# Side-chain chemistry at a nanobody interface with a UPF0352 protein

A site that combines helices with a stretch of loop poses two chemical problems. The helices present nonpolar side chains beside acidic ones, so a binder must cover the former without burying the latter unpaired, while the loop exposes backbone groups that need hydrogen-bond partners. The UPF0352 protein SAMN02745724_03613, from Alteromonadales, offers such a site. Binding is only predicted here: structures are computed, and outcomes come from a model's scoring of the interface, not from measurement.

Target sequence, possibly one domain of the protein: MPILSKYTNKEVETIIDELIGVLSKHKAPVDLSLMCLGNAITHIVKEHVPEPQRAELTKNFANVLTQSVK

Starting nanobody: QVQLQESGGGLEQPGGSLRLSCATSGVTSFILEIGWYRQAPGKQRELVATFVSYYEIEYADFVEGRFTISRDNAKNTVYLQMNGLRPEDTAVYYCHADLFDFRRRTSDDYWGQGTQVTVSS

In silico complex, binder last:
């Protein structure tokens, strides 16, 4: 069997658009947007990721983000 | 460029052990899945063991506790420790990654070249 992506493009796009839509609704400038998104990421990682895996996950996420905004 | 390079395959006796390595490079996308698949002659490629996230692991039923997947992030390497080898484990073993590109909002599959594991009868 070929491997299927874990998530459909449609469901990912829907969630992304809703997240961005919330920030747009509040007219959040860049600094407020990053404060809120950073806190949300922190919350999700602390709530769902076992502590020994948090540093590696967040390092990878930060690296990918850095490369993606270039 | 994303590159996945397997090593560690070879010839082994039943009950023996091998450790496969998958060295990764050029990964600038978010990892949704990274792990090991195998393909025996005349059979379809099948999952062996994979990280479906940084803390969740999935093993195929046939593994029956004999194989362990692990990773060393300092070396950008994923391992498959294979113990209790059986002739049925004879196959080409492939490293696979499902990577999500933040810029394009798409995921793509990447495969290594494979490493042969042969278990004599």
């Amino acid at each position: 069997m070929p491997i299927l992506s874990k998530y459909t493009n449609k469901e990912v796009e829907t969630i992304i658009d809703e997240l961005i839509g919330v920030l747009s609704k509040h007219k959040a400038p860049v600094d407020l947007s990053l404060m809120c998104l950073g806190n949300a990421i922190t919350h999700i990682v602390k709530e769902h990721v076992p502590e020994p895996q948090r540093a590696e996950l967040t390092k990878n996420f930060a690296n990918v983000l850095t490369q993606s905004v270039k | 460029q994303v590159q996945l390079q397997e090593s560690g395959g070879g010839l082994e006796q039943p009950g023996g052990s091998l450790r496969l390595s998958c060295a990764t490079s050029g990964v600038t996308s978010f990892i949704l899945e990274i792990g090991w698949y195998r393909q025996a002659p005349g059979k379809q490629r099948e999952l062996v063991a994979t990280f479906v996230s940084y803390y969740e692991i999935e093993y195929a039923d046939f593994v029956e506790g004999r194989f362990t997947i692990s990773r060393d992030n300092a070396k950008n390497t994923v391992y498959l420790q294979m113990n209790g080898l059986r002739p049925e484990d004879t196959a080409v073993y492939y490293c696979h990654a499902d990577l999500f590109d933040f810029r394009r909002r798409t995921s793509d599959d990447y495969w290594g070249q494979g490493t042969q594991v042969t278990v004599s009868s």

Residues are numbered sequentially along each chain, not by an antibody scheme. Each mutant is made from, and compared with, the best design so far, called the parent.

## F100L + R103Y

The F100L + R103Y mutant is inferior to the starting design by the score. In the parent's CDR3, Phe100 rests against target Val12, and Arg103 lies against target Ser68 while hydrogen-bonding to the backbone of Gln67 and Ser68. The mutant cannot be placed reliably. Losing either the aromatic ring or the flexible hydrogen-bond donor could be responsible.

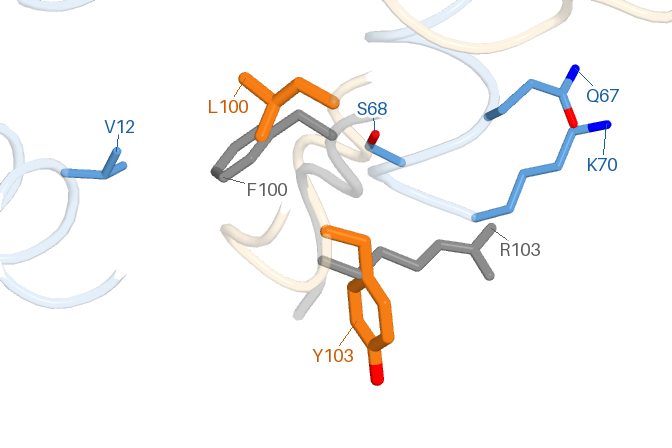
F100L + R103Y near target Val12, Gln67, Ser68 and Lys70, with old side chains gray, new ones orange and target residues blue. These views use one predicted model apiece and draw its polar contacts as dashes; the text follows the consensus of the predictions, so the two can differ.

## Y54W + R105W

By the score, Y54W + R105W is far inferior. The parent's Tyr54, in CDR2, covers target Glu56, Leu57 and Asn60, while its Arg105, in CDR3, touches target Ile16 and forms salt bridges with Glu13 and Asp17. No dependable pose emerges for the mutant. Tryptophan cannot replace that charge pairing, although added bulk at position 54 may also contribute.

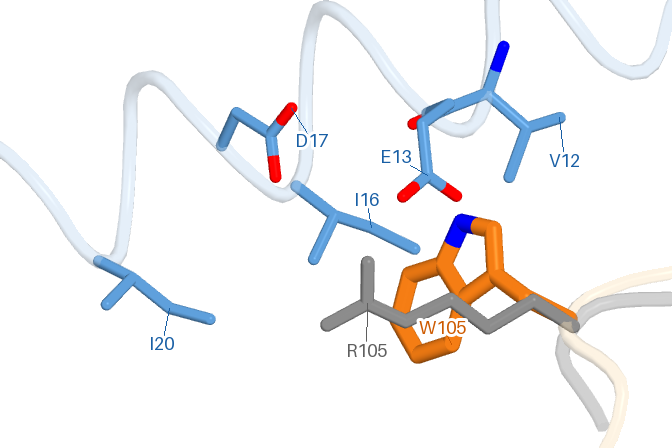
R105W laid onto the parent's pose, near target Glu13, Ile16 and Asp17.

## F102V

F102V alone makes the design far inferior by the score. Phe102 of CDR3 sits on a largely nonpolar helical patch of target Phe61, Val64, Leu65 and Ser68. The mutant's binding mode is uncertain, but a short, branched valine probably cannot span this surface.

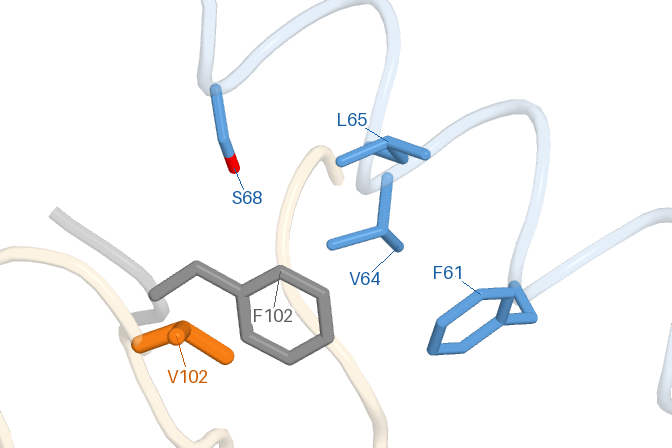
F102V laid onto the parent's pose, beside target Phe61, Val64, Leu65 and Ser68.

## L32R + D109Y

L32R + D109Y is about level with the parent by the score and is not retained. In CDR1, Leu32 only grazes target Tyr7, whereas Arg32 hydrogen-bonds to that residue's backbone and to target Ser5. In CDR3, Tyr109 lacks even the marginal contact of Asp109 with target Ile3.

Elsewhere, binder Tyr37 gains contact with target Leu4, and binder Thr106 a hydrogen bond to target Asn9. However, binder Ser107 loses its bond to target Ser5, and binder Trp111 leaves target Ile3. These gains and losses may cancel.

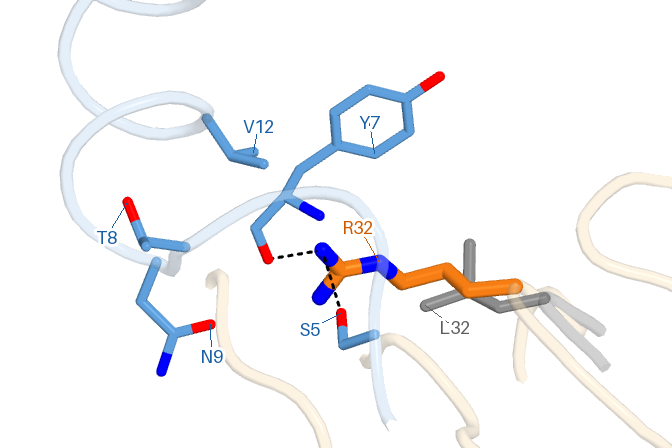
L32R with target Ser5, Tyr7, Thr8, Asn9 and Val12.

## F30T

The score places F30T far below the parent. Phe30 of CDR1 lies against target Leu57 and Phe61, and the mutant has no trustworthy pose. Small, polar threonine is presumably a poor cover for these hydrophobic side chains.

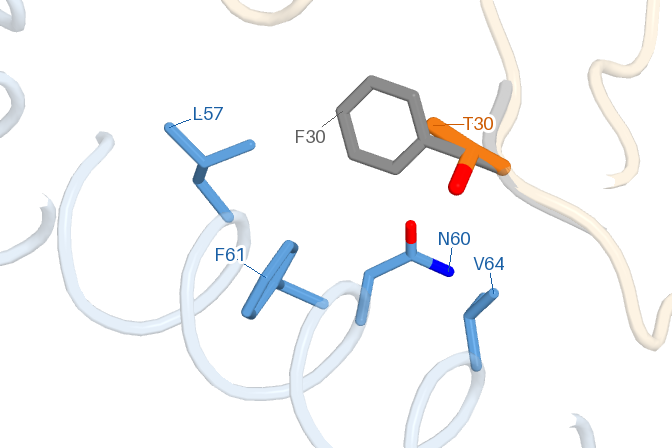
F30T laid onto the parent's pose, near target Leu57, Asn60, Phe61 and Val64.

## F102W

F102W is inferior by the score, though less severely than F102V. The parent's ring contacts target Phe61, Val64, Leu65 and Ser68, while the position of the indole remains uncertain. Aromatic character may offer partial compensation, but the patch seems better matched to the shape of phenylalanine.

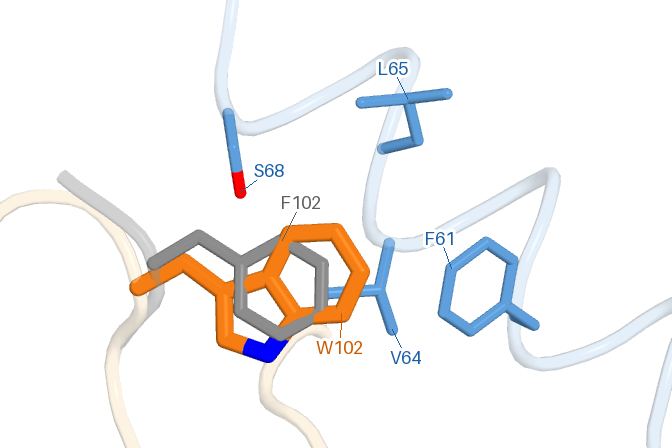
F102W beside target Phe61, Val64, Leu65 and Ser68.

## D109R

D109R is superior by the score and becomes the parent. This CDR3 position is peripheral: Asp109 brushes target Ile3, and Arg109 brushes target Lys6. Such faint contacts do not explain why reversing the charge helps.

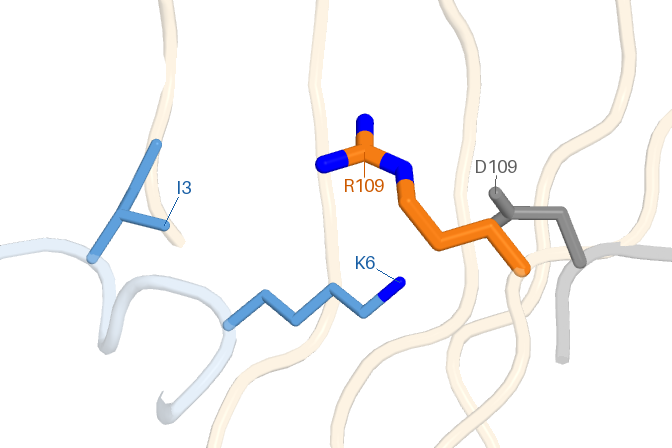
D109R with target Ile3 and Lys6.

## E56F + F102L

Against the new parent, E56F + F102L is far inferior by the score. The binder's Glu56, in CDR2, has no persistent target partner, whereas its Phe102 covers the patch around target Phe61 and Val64. The mutant is not placed with confidence. Earlier results make loss of the ring a plausible cause, but E56F cannot be excluded.

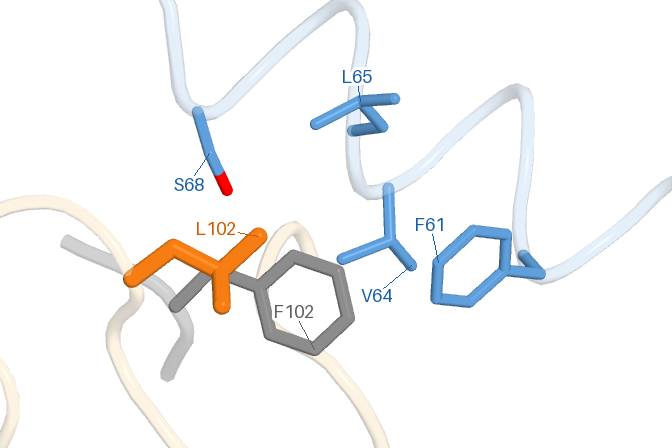
F102L near target Phe61, Val64, Leu65 and Ser68.

## F30L + F102I

Combining F30L + F102I gives a far inferior score. In the parent, both phenylalanines converge on target Phe61 and cover neighboring helical residues, while the mutant yields no reliable arrangement. Both replacements are nonpolar, which suggests that hydrophobicity alone is insufficient at one or both positions.

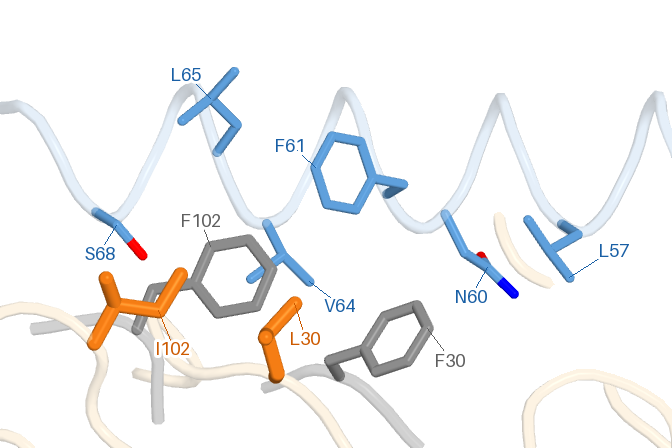
F30L + F102I with target Leu57, Asn60, Phe61, Val64, Leu65 and Ser68.

## I31H

The I31H mutant proves far inferior by the score. Ile31 of CDR1 has no lasting contact with the target, and the mutant's pose is unresolved, so contacts offer no explanation. Isoleucine might support the loop conformation that presents the adjacent Phe30.

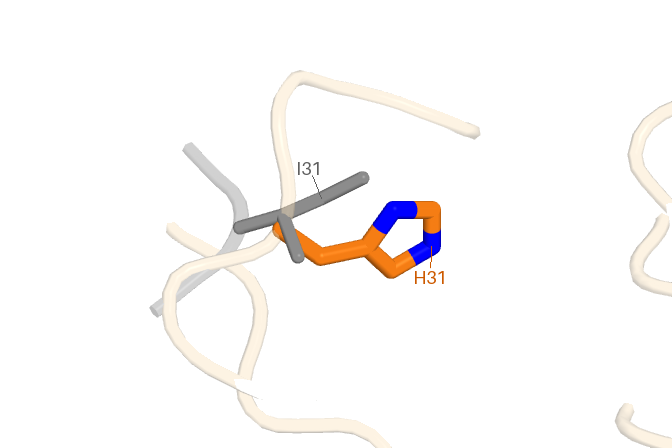
I31H laid onto the parent's pose, with no target residue close enough to draw.

## E56F + R105L

By the score, E56F + R105L is also far inferior. Binder Glu56 has no stable target contact to lose, but binder Arg105 pairs with target Glu13 and Asp17 and touches Ile16. The mutant lacks a credible pose. Leucine cannot form salt bridges, a likely cost, although neither mutation is tested alone.

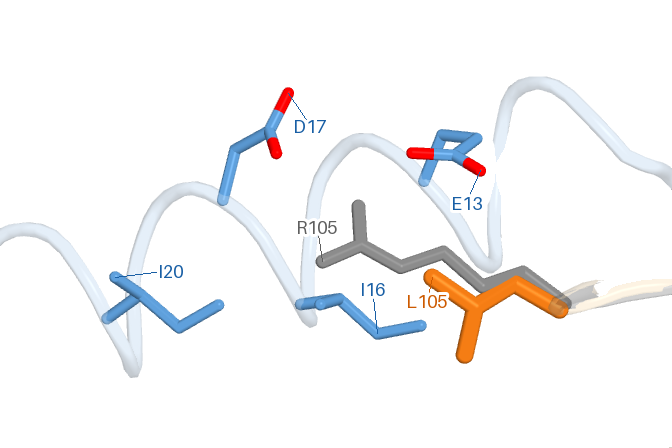
R105L laid onto the parent's pose, near target Glu13, Ile16, Asp17 and Ile20.

## Y55L

Y55L leaves the design inferior by the score. Tyr55 of CDR2 hydrogen-bonds to the backbone of target His48 and lies across Val49, Pro50 and Gln53, of which Leu55 keeps only Val49. A new packing contact between binder Val52 and target Lys6 apparently cannot make up for the missing ring and hydroxyl.

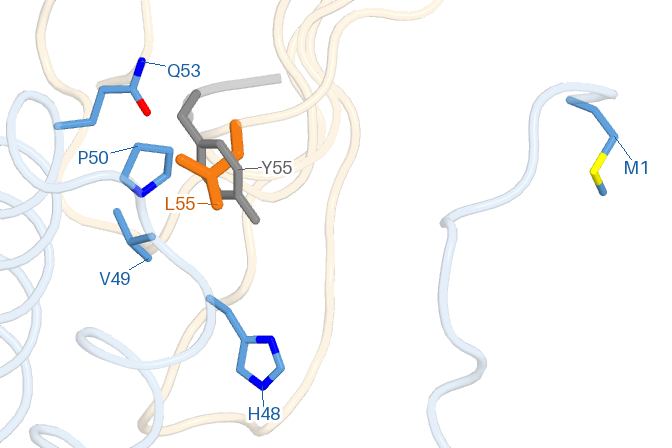
Y55L with target Met1, His48, Val49, Pro50 and Gln53.

## F100L

On its own, F100L is far inferior by the score. Binder Phe100 contacts target Val12, and the leucine mutant cannot be positioned reliably. The mutation is thus harmful in this parent without R103Y. The penalty is large for so modest a contact, so the ring may also help organize CDR3.

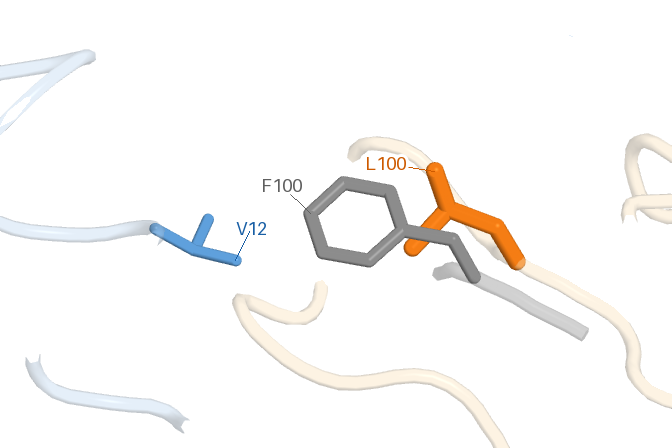
F100L beside target Val12.

## E33L + S107L

E33L + S107L is far superior by the score, and both mutations are carried forward. In CDR1, Glu33 has no consistent partner, whereas Leu33 rests on target Lys6. In CDR3, Ser107 only skims target Tyr7 and Asn9 in this parent, whereas Leu107 lies along Tyr7, Thr8 and Asn9.

Binder Val27 and Thr28 also gain contact with target Gln67, and Thr28 with target Ser68, which binder Phe102 releases. Fuller nonpolar coverage of the target's N-terminal loop plausibly underlies the gain, but neither leucine can be credited separately.

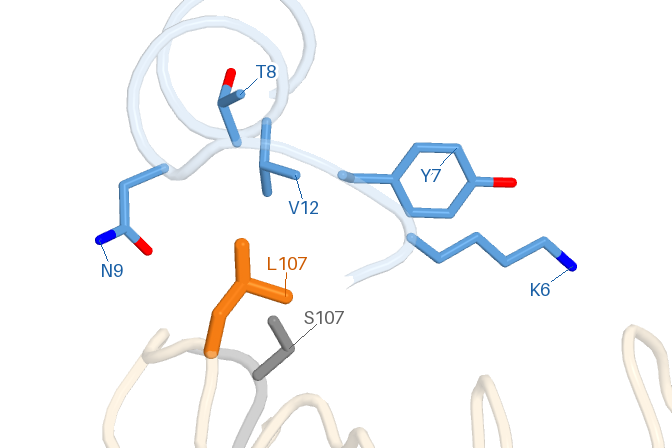
S107L with target Lys6, Tyr7, Thr8, Asn9 and Val12.

## S29W + F30W

With S29W + F30W, the score is far inferior to that of the new parent. Binder Ser29 scarcely reaches target Val64, while binder Phe30 covers target Leu57 and Phe61. No convincing pose is found for the mutant, and one or both indoles may be too bulky for this part of CDR1.

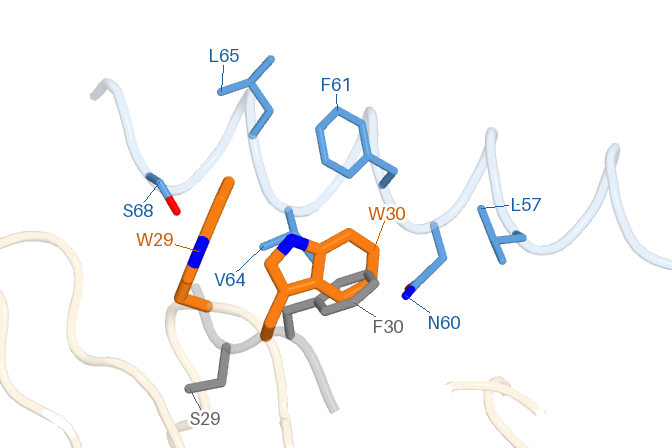
S29W + F30W near target Leu57, Asn60, Phe61, Val64, Leu65 and Ser68.

## F30W

F30W by itself is likewise far inferior by the score. Trp30 keeps the contact with target Phe61 but exchanges Leu57 for Val64. Binder Val27, Thr28 and Tyr37 lose contact with target Gln67, Ser68 and Leu4, respectively, although binder Phe102 regains Ser68. The larger ring appears to disturb the wider interface. Together with F30T, this suggests a close requirement for size and shape.

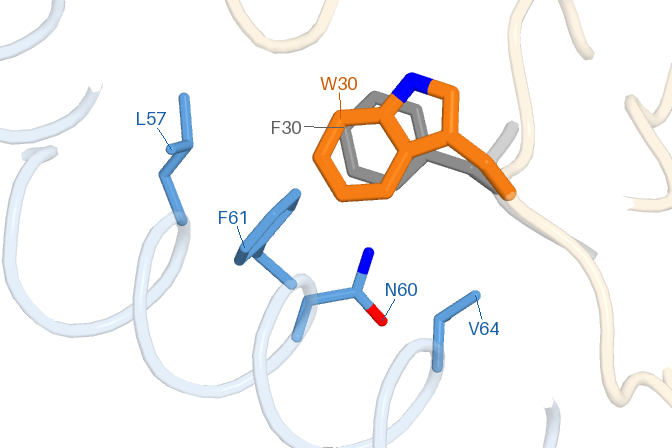
F30W beside target Leu57, Asn60, Phe61 and Val64.

## S29W + T106R

The S29W + T106R mutant is superior by the score and replaces the parent. Binder Trp29, like serine before it, only grazes target Val64. In CDR3, Arg106 just reaches target Asn9, where Thr106 has no steady contact.

Meanwhile, binder Phe30 loses target Leu57, binder Tyr55 its bond to the target His48 backbone, and binder Asn73 its packing against target Glu56. The contacts therefore do not account for the gain. Trp29 is evidently tolerated in this pairing, but which mutation helps is unknown.

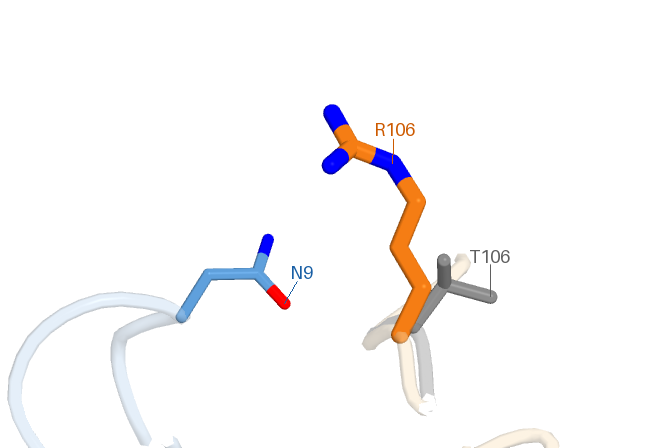
T106R beside target Asn9.

## Y54E

Y54E yields a design far inferior by the score. Binder Tyr54 hydrogen-bonds to the backbone of target Glu56 and covers that residue, Leu57 and Asn60, whereas Glu54 retains only the Leu57 contact. The lost aromatic surface probably matters, and the new carboxylate may also be repelled by target Glu56.

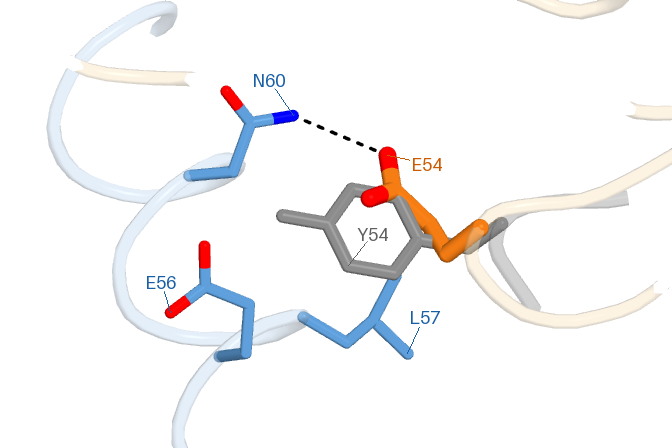
Y54E with target Glu56, Leu57 and Asn60.

## S29W + E33L + T106R + S107L + D109R

The best design overall carries these five mutations and is far superior to the start by the score. Its interface is predicted with confidence.

Final sequence: QVQLQESGGGLEQPGGSLRLSCATSGVTWFILLIGWYRQAPGKQRELVATFVSYYEIEYADFVEGRFTISRDNAKNTVYLQMNGLRPEDTAVYYCHADLFDFRRRRLDRYWGQGTQVTVSS

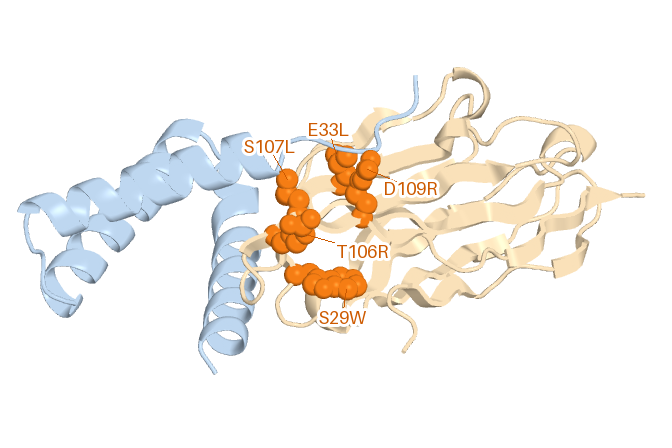
The final complex, with the target pale blue, the binder pale orange and side chains that differ from the start as orange spheres.

## What the target asks of a binder

The predictions favor phenylalanine at binder positions 30 and 102, where the rings meet the helical patch around target Phe61. Both smaller residues and tryptophan fare worse at each. Phenylalanine is also preferred to leucine at position 100, which ends up against target Val12 and Ile16. In CDR2, the favored residues are tyrosines: Tyr54 over target Glu56, Leu57 and Asn60, and Tyr55 over target Val49, Pro50 and Gln53.

Target Glu13 and Asp17 appear to call for a cation, supplied by binder Arg105, although it is replaced only in double mutants. Along the target's N-terminal segment, from Ile3 to Asn9, predicted binding benefits from the binder pair Leu33 and Leu107, alongside backbone hydrogen bonds. At the periphery, the predictions favor binder Arg109 and the combination of Trp29 with Arg106, for unclear reasons.

The changes to avoid, on this computed evidence, are resizing the three phenylalanines, placing an acid at position 54 and trading Tyr55 for leucine. Binder Ile31 is also best retained, since its replacement by histidine shows that a residue with no steady target contact can still matter to predicted binding.